# Editing a nanobody against a bacterial cysteine methyltransferase

The target was a bacterial cysteine methyltransferase, and the site was a largely helical surface with adjoining loops.

Target: MKTEHHSTLHQRIFDLVEAIPAGKVATYGQIGAIVGGCSGRIVGFALASLRYTEDRQVPWQRVINRQGKISLTGPDAALQRALLEDEGVRFDTEGVIDLAEFGWKT

Starting nanobody: QVQLVETGGGLVQPGGSLRLSCTASGFTVSKRIMTWYRQAPGKQRELVAVITNKDGKTNYTDSVRGRFTISRDNTKNMVYLQMNSLKPEDTAVYYCNVGMSDSWGQGTQVTVSS

Predicted complex (target, then binder):
Amino acid sequence: MKTEHHSTLHQRIFDLVEAIPAGKVATYGQIGAIVGGCSGRIVGFALASLRYTEDRQVPWQRVINRQGKISLTGPDAALQRALLEDEGVRFDTEGVIDLAEFGWKT
Amino acid sequence: QVQLVETGGGLVQPGGSLRLSCTASGFTVSKRIMTWYRQAPGKQRELVAVITNKDGKTNYTDSVRGRFTISRDNTKNMVYLQMNSLKPEDTAVYYCNVGMSDSWGQGTQVTVSS
Repeated sequence: MKTEHHSTLHQRIFDLVEAIPAGKVATYGQIGAIVGGCSGRIVGFALASLRYTEDRQVPWQRVINRQGKISLTGPDAALQRALLEDEGVRFDTEGVIDLAEFGWKT
Repeated sequence: QVQLVETGGGLVQPGGSLRLSCTASGFTVSKRIMTWYRQAPGKQRELVAVITNKDGKTNYTDSVRGRFTISRDNTKNMVYLQMNSLKPEDTAVYYCNVGMSDSWGQGTQVTVSS
């Protein structure tokens, strides 16, 4: 049984993101809808908090915006793209991932 | 607190080699995705190499693939960048980093000039 504490919503978000297969992606809104009671914005905040912890290996790179694009900027965006490409995800010339091909079907 | 210290930079001729080292403290390198970035004067930082936390897979930007190798030593909590066949366009300050961290070290200067 997983430990319960004040970050239970974050924990549920992380558990779901860990279920996304390598080579597939989900949107922030998709994650929020499945978890329930949270928006895609809250999902984004939970994933950003991973900057401050080393106790989980959450595949945060597999979460993108509803346009099929990376929402991060700068070095973080370059890292996310590199990790996704390593998993076999492709980007078009506009930086868009084809959600029909790579979108996680739950 | 996260601290990253890069060493091993220097002046080298084209075709030469350098090995950069990154000493990490405040976290365990084997538990995190580790990266090397570089920044040439007047340019944005660009990703150079990645080593993943789970299976240790590596990836590289196209301009260095086949010439650079990222690795880590989990017992020393260190990350390395072996740079071979250096070219003038590799001249930059090199930084290591961890995941999505905002903490950057001072970097180490690599200068490749004929």

All structures and binding effects were computed, and none was tested experimentally. Numbering is sequential along each chain, without an antibody scheme, and residues are the binder's unless marked as the target's.

Initially, the CDR3 loop's Met100 lay against target Trp60, while CDR1, CDR2 and framework residues lined target Pro75 through Asp86.

## Step 1: Lys31 to Asn, Met100 to Leu

Lys31 rested on target Glu54, and Met100 on target Arg51, Trp60 and Asp76. With these edits, the nanobody was predicted to bind better and became the baseline, the design carried forward. Asn31 grazed target Gln57, while Leu100 kept methionine's contacts, including a backbone hydrogen bond to target Arg51. Thr28 lost a hydrogen bond and Lys57 a salt bridge, so contacts did not explain the gain.

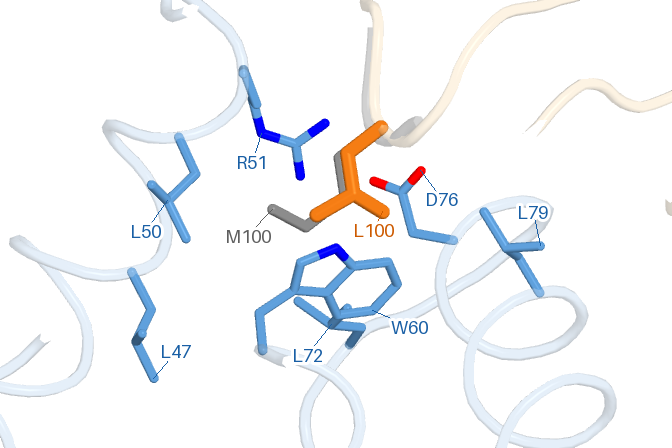
Met100 to Leu near target Arg51, Trp60 and Asp76, with the old side chain gray, the new orange and target residues blue. Only one of the repeated predictions is pictured each time, with dashes for its possible hydrogen bonds; the text goes by what most predictions agree on, which may be fewer bonds.

## Step 2: Thr35 to Leu, Gly99 to Val

Thr35 sat against target Leu79, which Gly99 brushed. Swapped into the baseline, the pair severely impaired predicted binding and was dropped. No reliable pose emerged, perhaps because the larger side chains crowded that leucine.

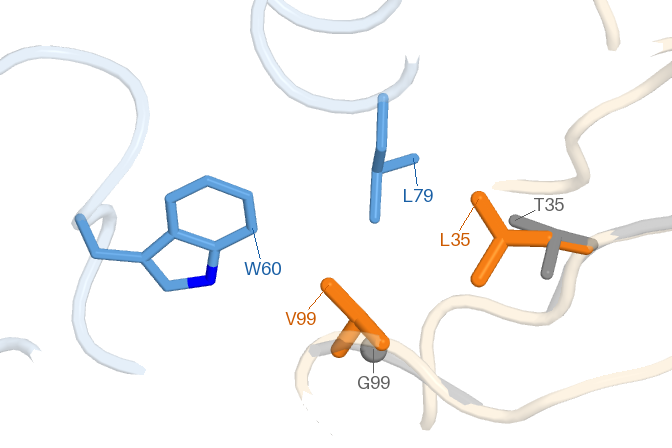
Thr35 to Leu and Gly99 to Val, overlaid on the baseline pose near target Trp60 and Leu79.

## Step 3: Gly26 to Leu, Arg32 to Ser

Gly26 grazed target Glu54, and Arg32 the target loop holding Thr53, Glu54 and Gln57. Computed binding came out about equal, so the baseline stayed. Neither replacement held a contact. New hydrogen bonds from Lys57 and Asn59 may have offset one lost by Tyr37.

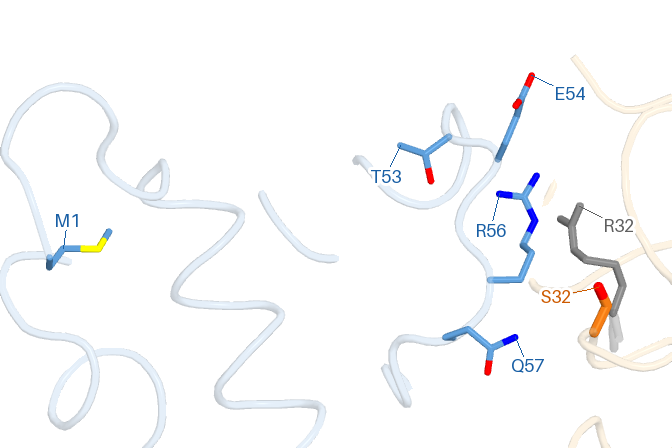
Arg32 to Ser near target Thr53, Glu54 and Gln57.

## Step 4: Phe27 to Leu, Arg32 to Phe

Phe27 had no lasting target contact, and Arg32 skimmed the target loop. With both edits in place, modeled binding was weaker, and the baseline stood. Phe32 lay against target Glu54 and Gln57, but Tyr37 lost its hydrogen bond to target Pro75. Replacing Phe27 may have disturbed CDR1's internal packing.

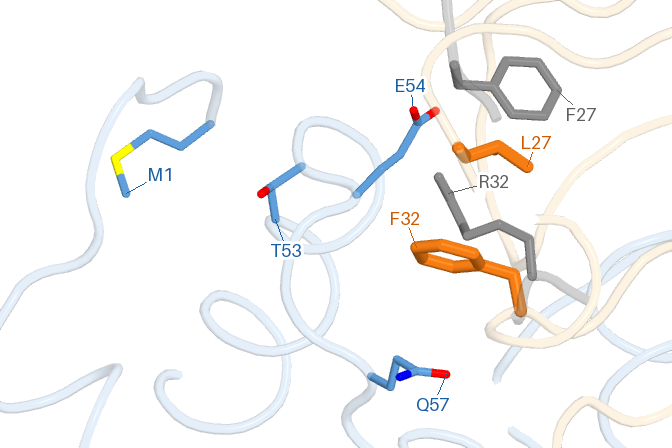
Phe27 to Leu and Arg32 to Phe, with target Glu54 and Gln57.

## Step 5: Ile33 to Leu, Leu100 to Asp

Ile33 covered target Leu79 and Leu83, and Leu100 target Arg51, Trp60 and Asp76. The edited complex was expected to form far less readily, and the pair was discarded. In a shifted pose, Leu33 met target Leu79 and Ala82, while Asp100 hydrogen-bonded to target Trp60. A carboxylate probably suited this greasy patch poorly, especially beside target Asp76.

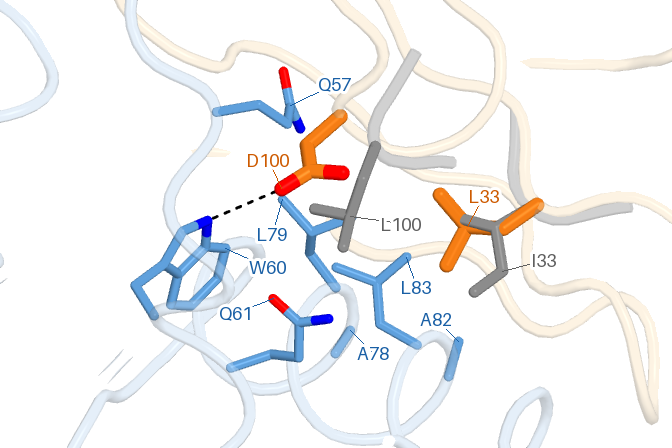
Ile33 to Leu and Leu100 to Asp near target Trp60 and Leu79, with the baseline overlaid.

## Step 6: Arg32 to Asp, Asp102 to Ser

Arg32 brushed the target loop, and Asp102 formed a salt bridge with target Arg51. The variant was predicted to bind about equally well, leaving the baseline unchanged. In an altered pose, Asp32 held no contact and Ser102 grazed target Glu54, suggesting that the bridge was dispensable.

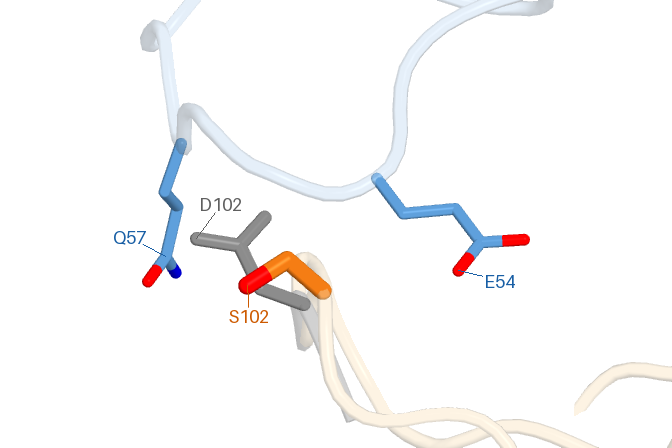
Asp102 to Ser near target Glu54 and Gln57, with the baseline overlaid.

## Step 7: Phe27 to Tyr, Leu100 to Val

Phe27 lacked a target partner, while Leu100 nestled against target Arg51, Trp60 and Asp76. These swaps sharply reduced predicted binding and were rejected. The pose was uncertain; shorter, beta-branched valine may have lacked leucine's reach, though Tyr27 could also have contributed.

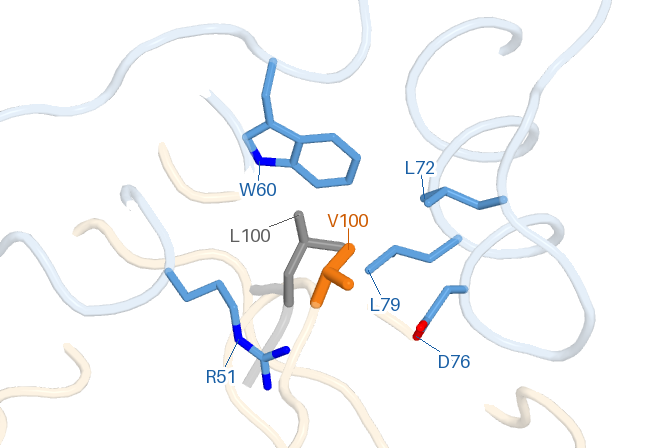
Leu100 to Val near target Arg51, Trp60 and Asp76.

## Step 8: Arg32 to Pro, Gly99 to Ala

Arg32 skimmed the target loop, and Gly99 target Leu79. Computed binding came out far weaker, so the baseline remained. Pro32 held no contact, and Ala99 still grazed target Leu79. These small differences explained little, although proline may have strained CDR1.

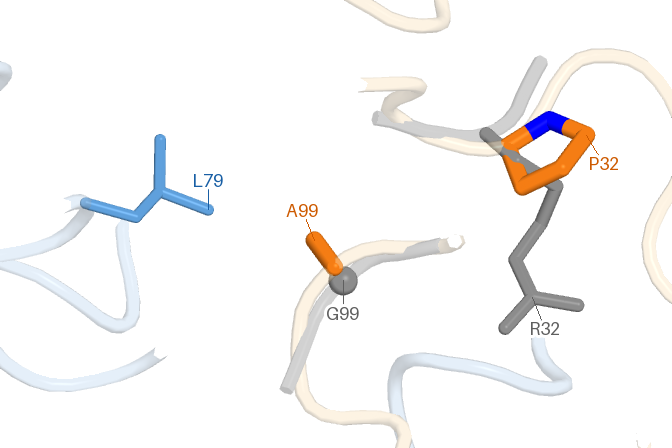
Arg32 to Pro and Gly99 to Ala, with target Leu79 and the overlaid baseline.

## Step 9: Phe27 to Val, Arg32 to Tyr

Phe27 had no stable target contact, and Arg32 only faint ones. With these edits in place, modeled binding was much weaker, and neither was kept. Tyr32 nevertheless hydrogen-bonded to target Glu54's backbone. Losing Phe27's presumed support for CDR1 may have outweighed that gain.

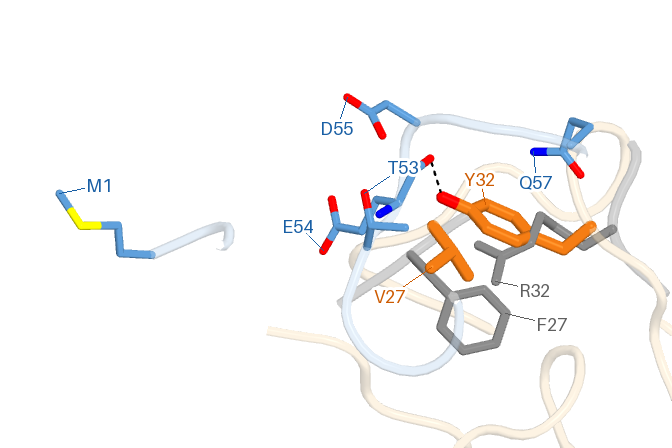
Phe27 to Val and Arg32 to Tyr, with target Glu54 and Gln57.

## Step 10: Arg32 to Tyr, Asn59 to His

Arg32 grazed the target loop, and Asn59 target Ala82 and Asp86. This complex was predicted to form much less readily, and the baseline held. Tyr32 again bonded to target Glu54's backbone, and His59 leaned on target Ala82. The added contacts left the loss unexplained.

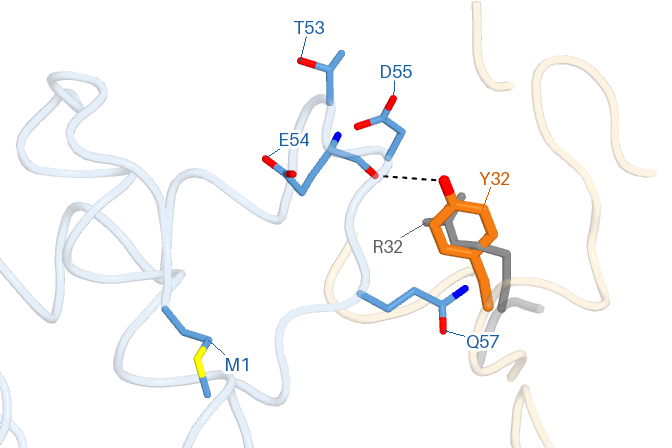
Arg32 to Tyr near target Glu54 and Gln57.

## Step 11: Asn31 to Lys, Gly99 to Ile

Asn31 lightly touched target Gln57, and Gly99 target Leu79. The variant was expected to bind far worse and was dropped. No dependable pose emerged. Since the starting design accommodated Lys31, isoleucine's bulk was the likelier cause.

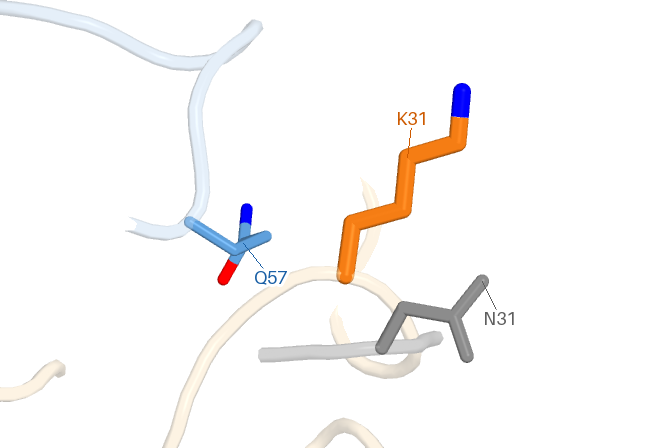
Asn31 to Lys, overlaid on the baseline pose near target Gln57.

## Step 12: Asn53 to Gly, Gly99 to Ala

Asn53 hydrogen-bonded to target Gln57, and Gly99 brushed target Leu79. The swaps left predicted binding about unchanged and were not kept. Gly53 lost the bond, while Ala99 grazed target Trp60 and Leu79. Lys57 bridged to target Asp86 and Leu100's backbone bonded to target Asp76, possibly compensating.

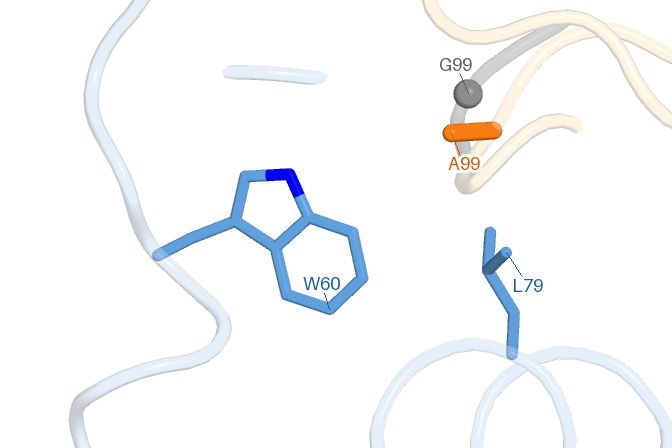
Gly99 to Ala near target Trp60 and Leu79.

## Step 13: Asn31 to Leu, Gly99 to Val

Asn31 skimmed target Gln57, and Gly99 target Leu79. Computed binding came out far weaker, so the baseline stayed. The pose was unresolved, as in step 2, again suggesting too little room for Val99.

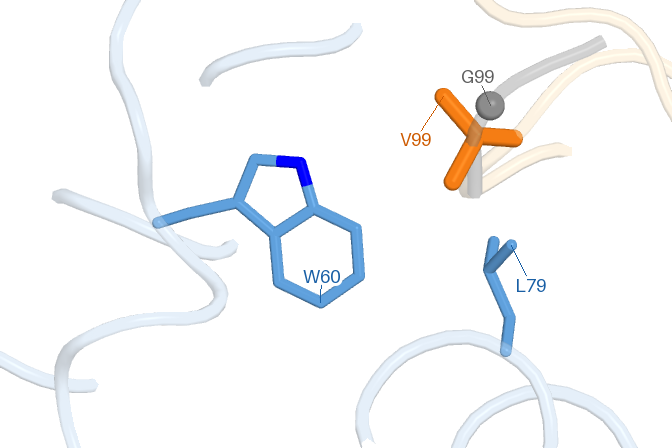
Gly99 to Val near target Trp60 and Leu79.

## Step 14: Thr58 to Ser, Asn59 to Gly

Both residues grazed target Asp86, and Asn59 also target Ala82. With the pair in place, modeled binding was much weaker, and it was discarded. No trustworthy pose emerged; glycine's flexibility may have loosened the end of CDR2.

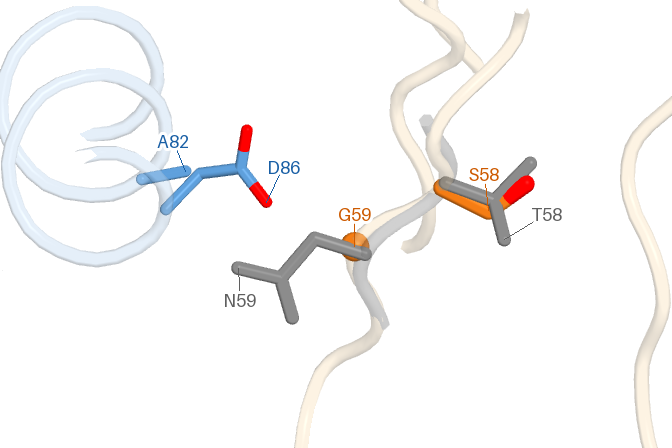
Thr58 to Ser and Asn59 to Gly, overlaid on the baseline pose near target Ala82 and Asp86.

## Step 15: Thr52 to Gln, Asn53 to Gly

Thr52 brushed target Leu83 and Asp86, and Asn53 bonded to target Gln57. The complex was expected to form about as readily, so the baseline remained. Gln52 and Asn59 gained hydrogen bonds to target Asp86, perhaps balancing those lost at position 53 and Tyr37.

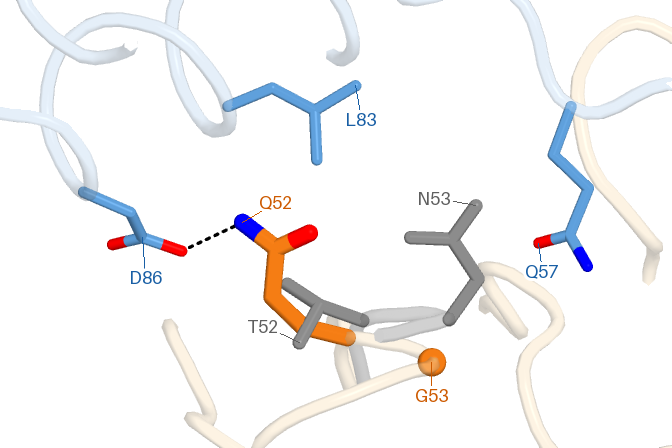
Thr52 to Gln and Asn53 to Gly near target Gln57, Leu83 and Asp86.

## Step 16: Gly99 to Arg, Leu100 to Phe

Gly99 grazed target Leu79, and Leu100 rested on target Arg51, Trp60 and Asp76. The variant was predicted to bind far worse and was rejected. It could not be placed reliably, probably because the larger side chains overfilled this space.

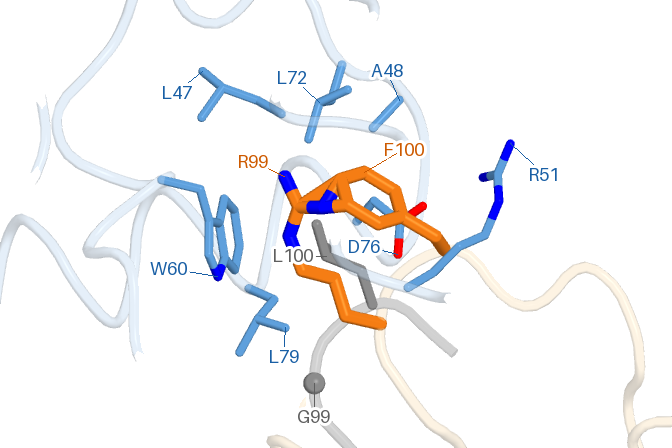
Gly99 to Arg and Leu100 to Phe near target Trp60 and Leu79.

## Step 17: Gly99 to Ala, Ser101 to Asn

Gly99 skimmed target Leu79, while Ser101 had no consistent target partner. Swapped in, the pair boosted predicted binding and joined the baseline. Ala99 grazed target Trp60, Asp76 and Leu79, Asn101 remained unengaged, and Lys57 traded packing against target Asp86 for a salt bridge. Alanine's methyl may have filled a small gap, but its mixed earlier results suggested that the accompanying edit mattered.

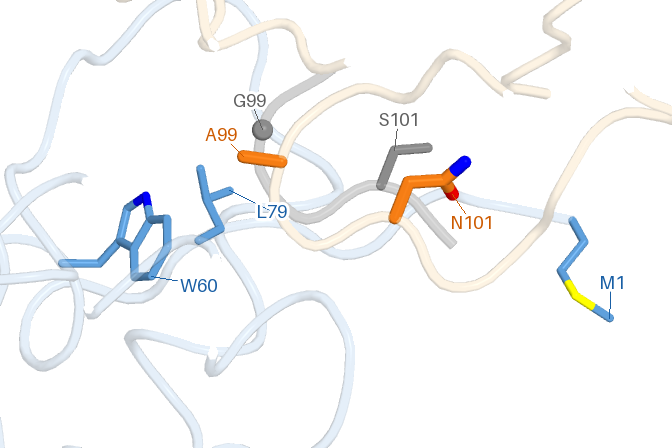
Gly99 to Ala and Ser101 to Asn, with target Trp60 and Leu79.

## Step 18: Thr52 to Gln, Lys57 to Arg

Thr52 brushed target Leu83, and Lys57 bridged to target Asp86. Computed binding came out stronger, and both edits were kept. Gln52 lay against target Leu83 and joined Asn59 in hydrogen-bonding to target Asp86, while Arg57 preserved the salt bridge. Surrounding that carboxylate with donors plausibly helped, though neither edit was tested alone.

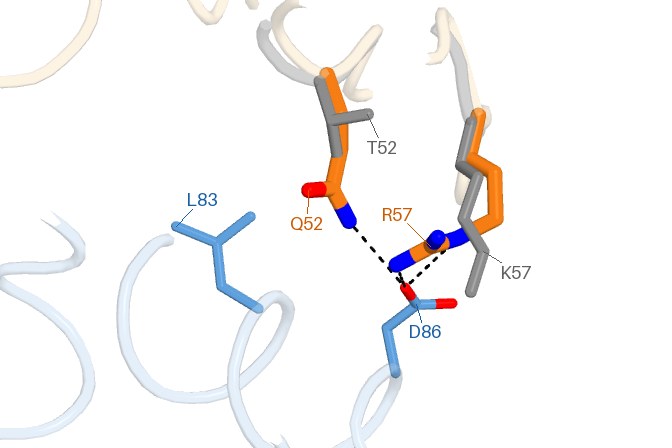
Thr52 to Gln and Lys57 to Arg near target Leu83 and Asp86.

## The resulting design

The best design combined steps 1, 17 and 18, and was predicted to bind far better than the start, with a confidently modeled interface.

Final nanobody: QVQLVETGGGLVQPGGSLRLSCTASGFTVSNRIMTWYRQAPGKQRELVAVIQNKDGRTNYTDSVRGRFTISRDNTKNMVYLQMNSLKPEDTAVYYCNVALNDSWGQGTQVTVSS

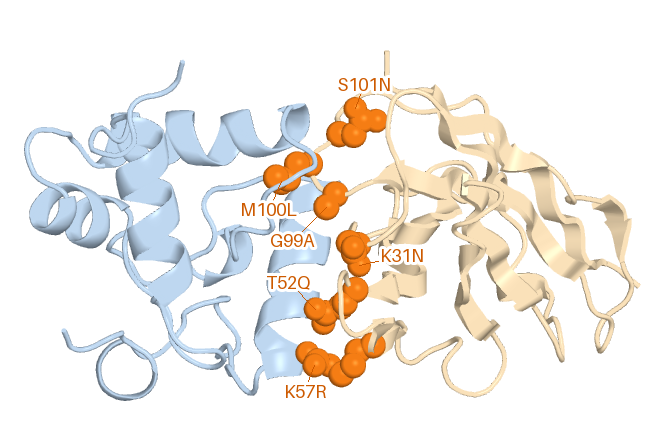
The final complex, with the target pale blue, the binder pale orange and changed side chains as orange spheres.

## What this target wants

The predictions favored a medium-sized hydrophobic residue, leucine, at position 100 against target Trp60, beside a small alanine or glycine at 99. Ile33, Thr35, Leu47 and Val50 supplied nonpolar surface for target Ala78, Leu79 and Leu83, while aromatic Tyr37 and Trp104 covered target Pro75, though most of these were never varied. Target Asp86 suited hydrogen-bond donors and positive charge, from Gln52, Arg57 and Asn59, and target Gln57 paired with Asn53 and Asn31's backbone.

The predictions disfavored valine or larger residues at 99, aspartate, valine or phenylalanine at 100, replacing Phe27 or Asn59, and proline or aromatics at 32. Because every edit came paired, each warning remained an inference.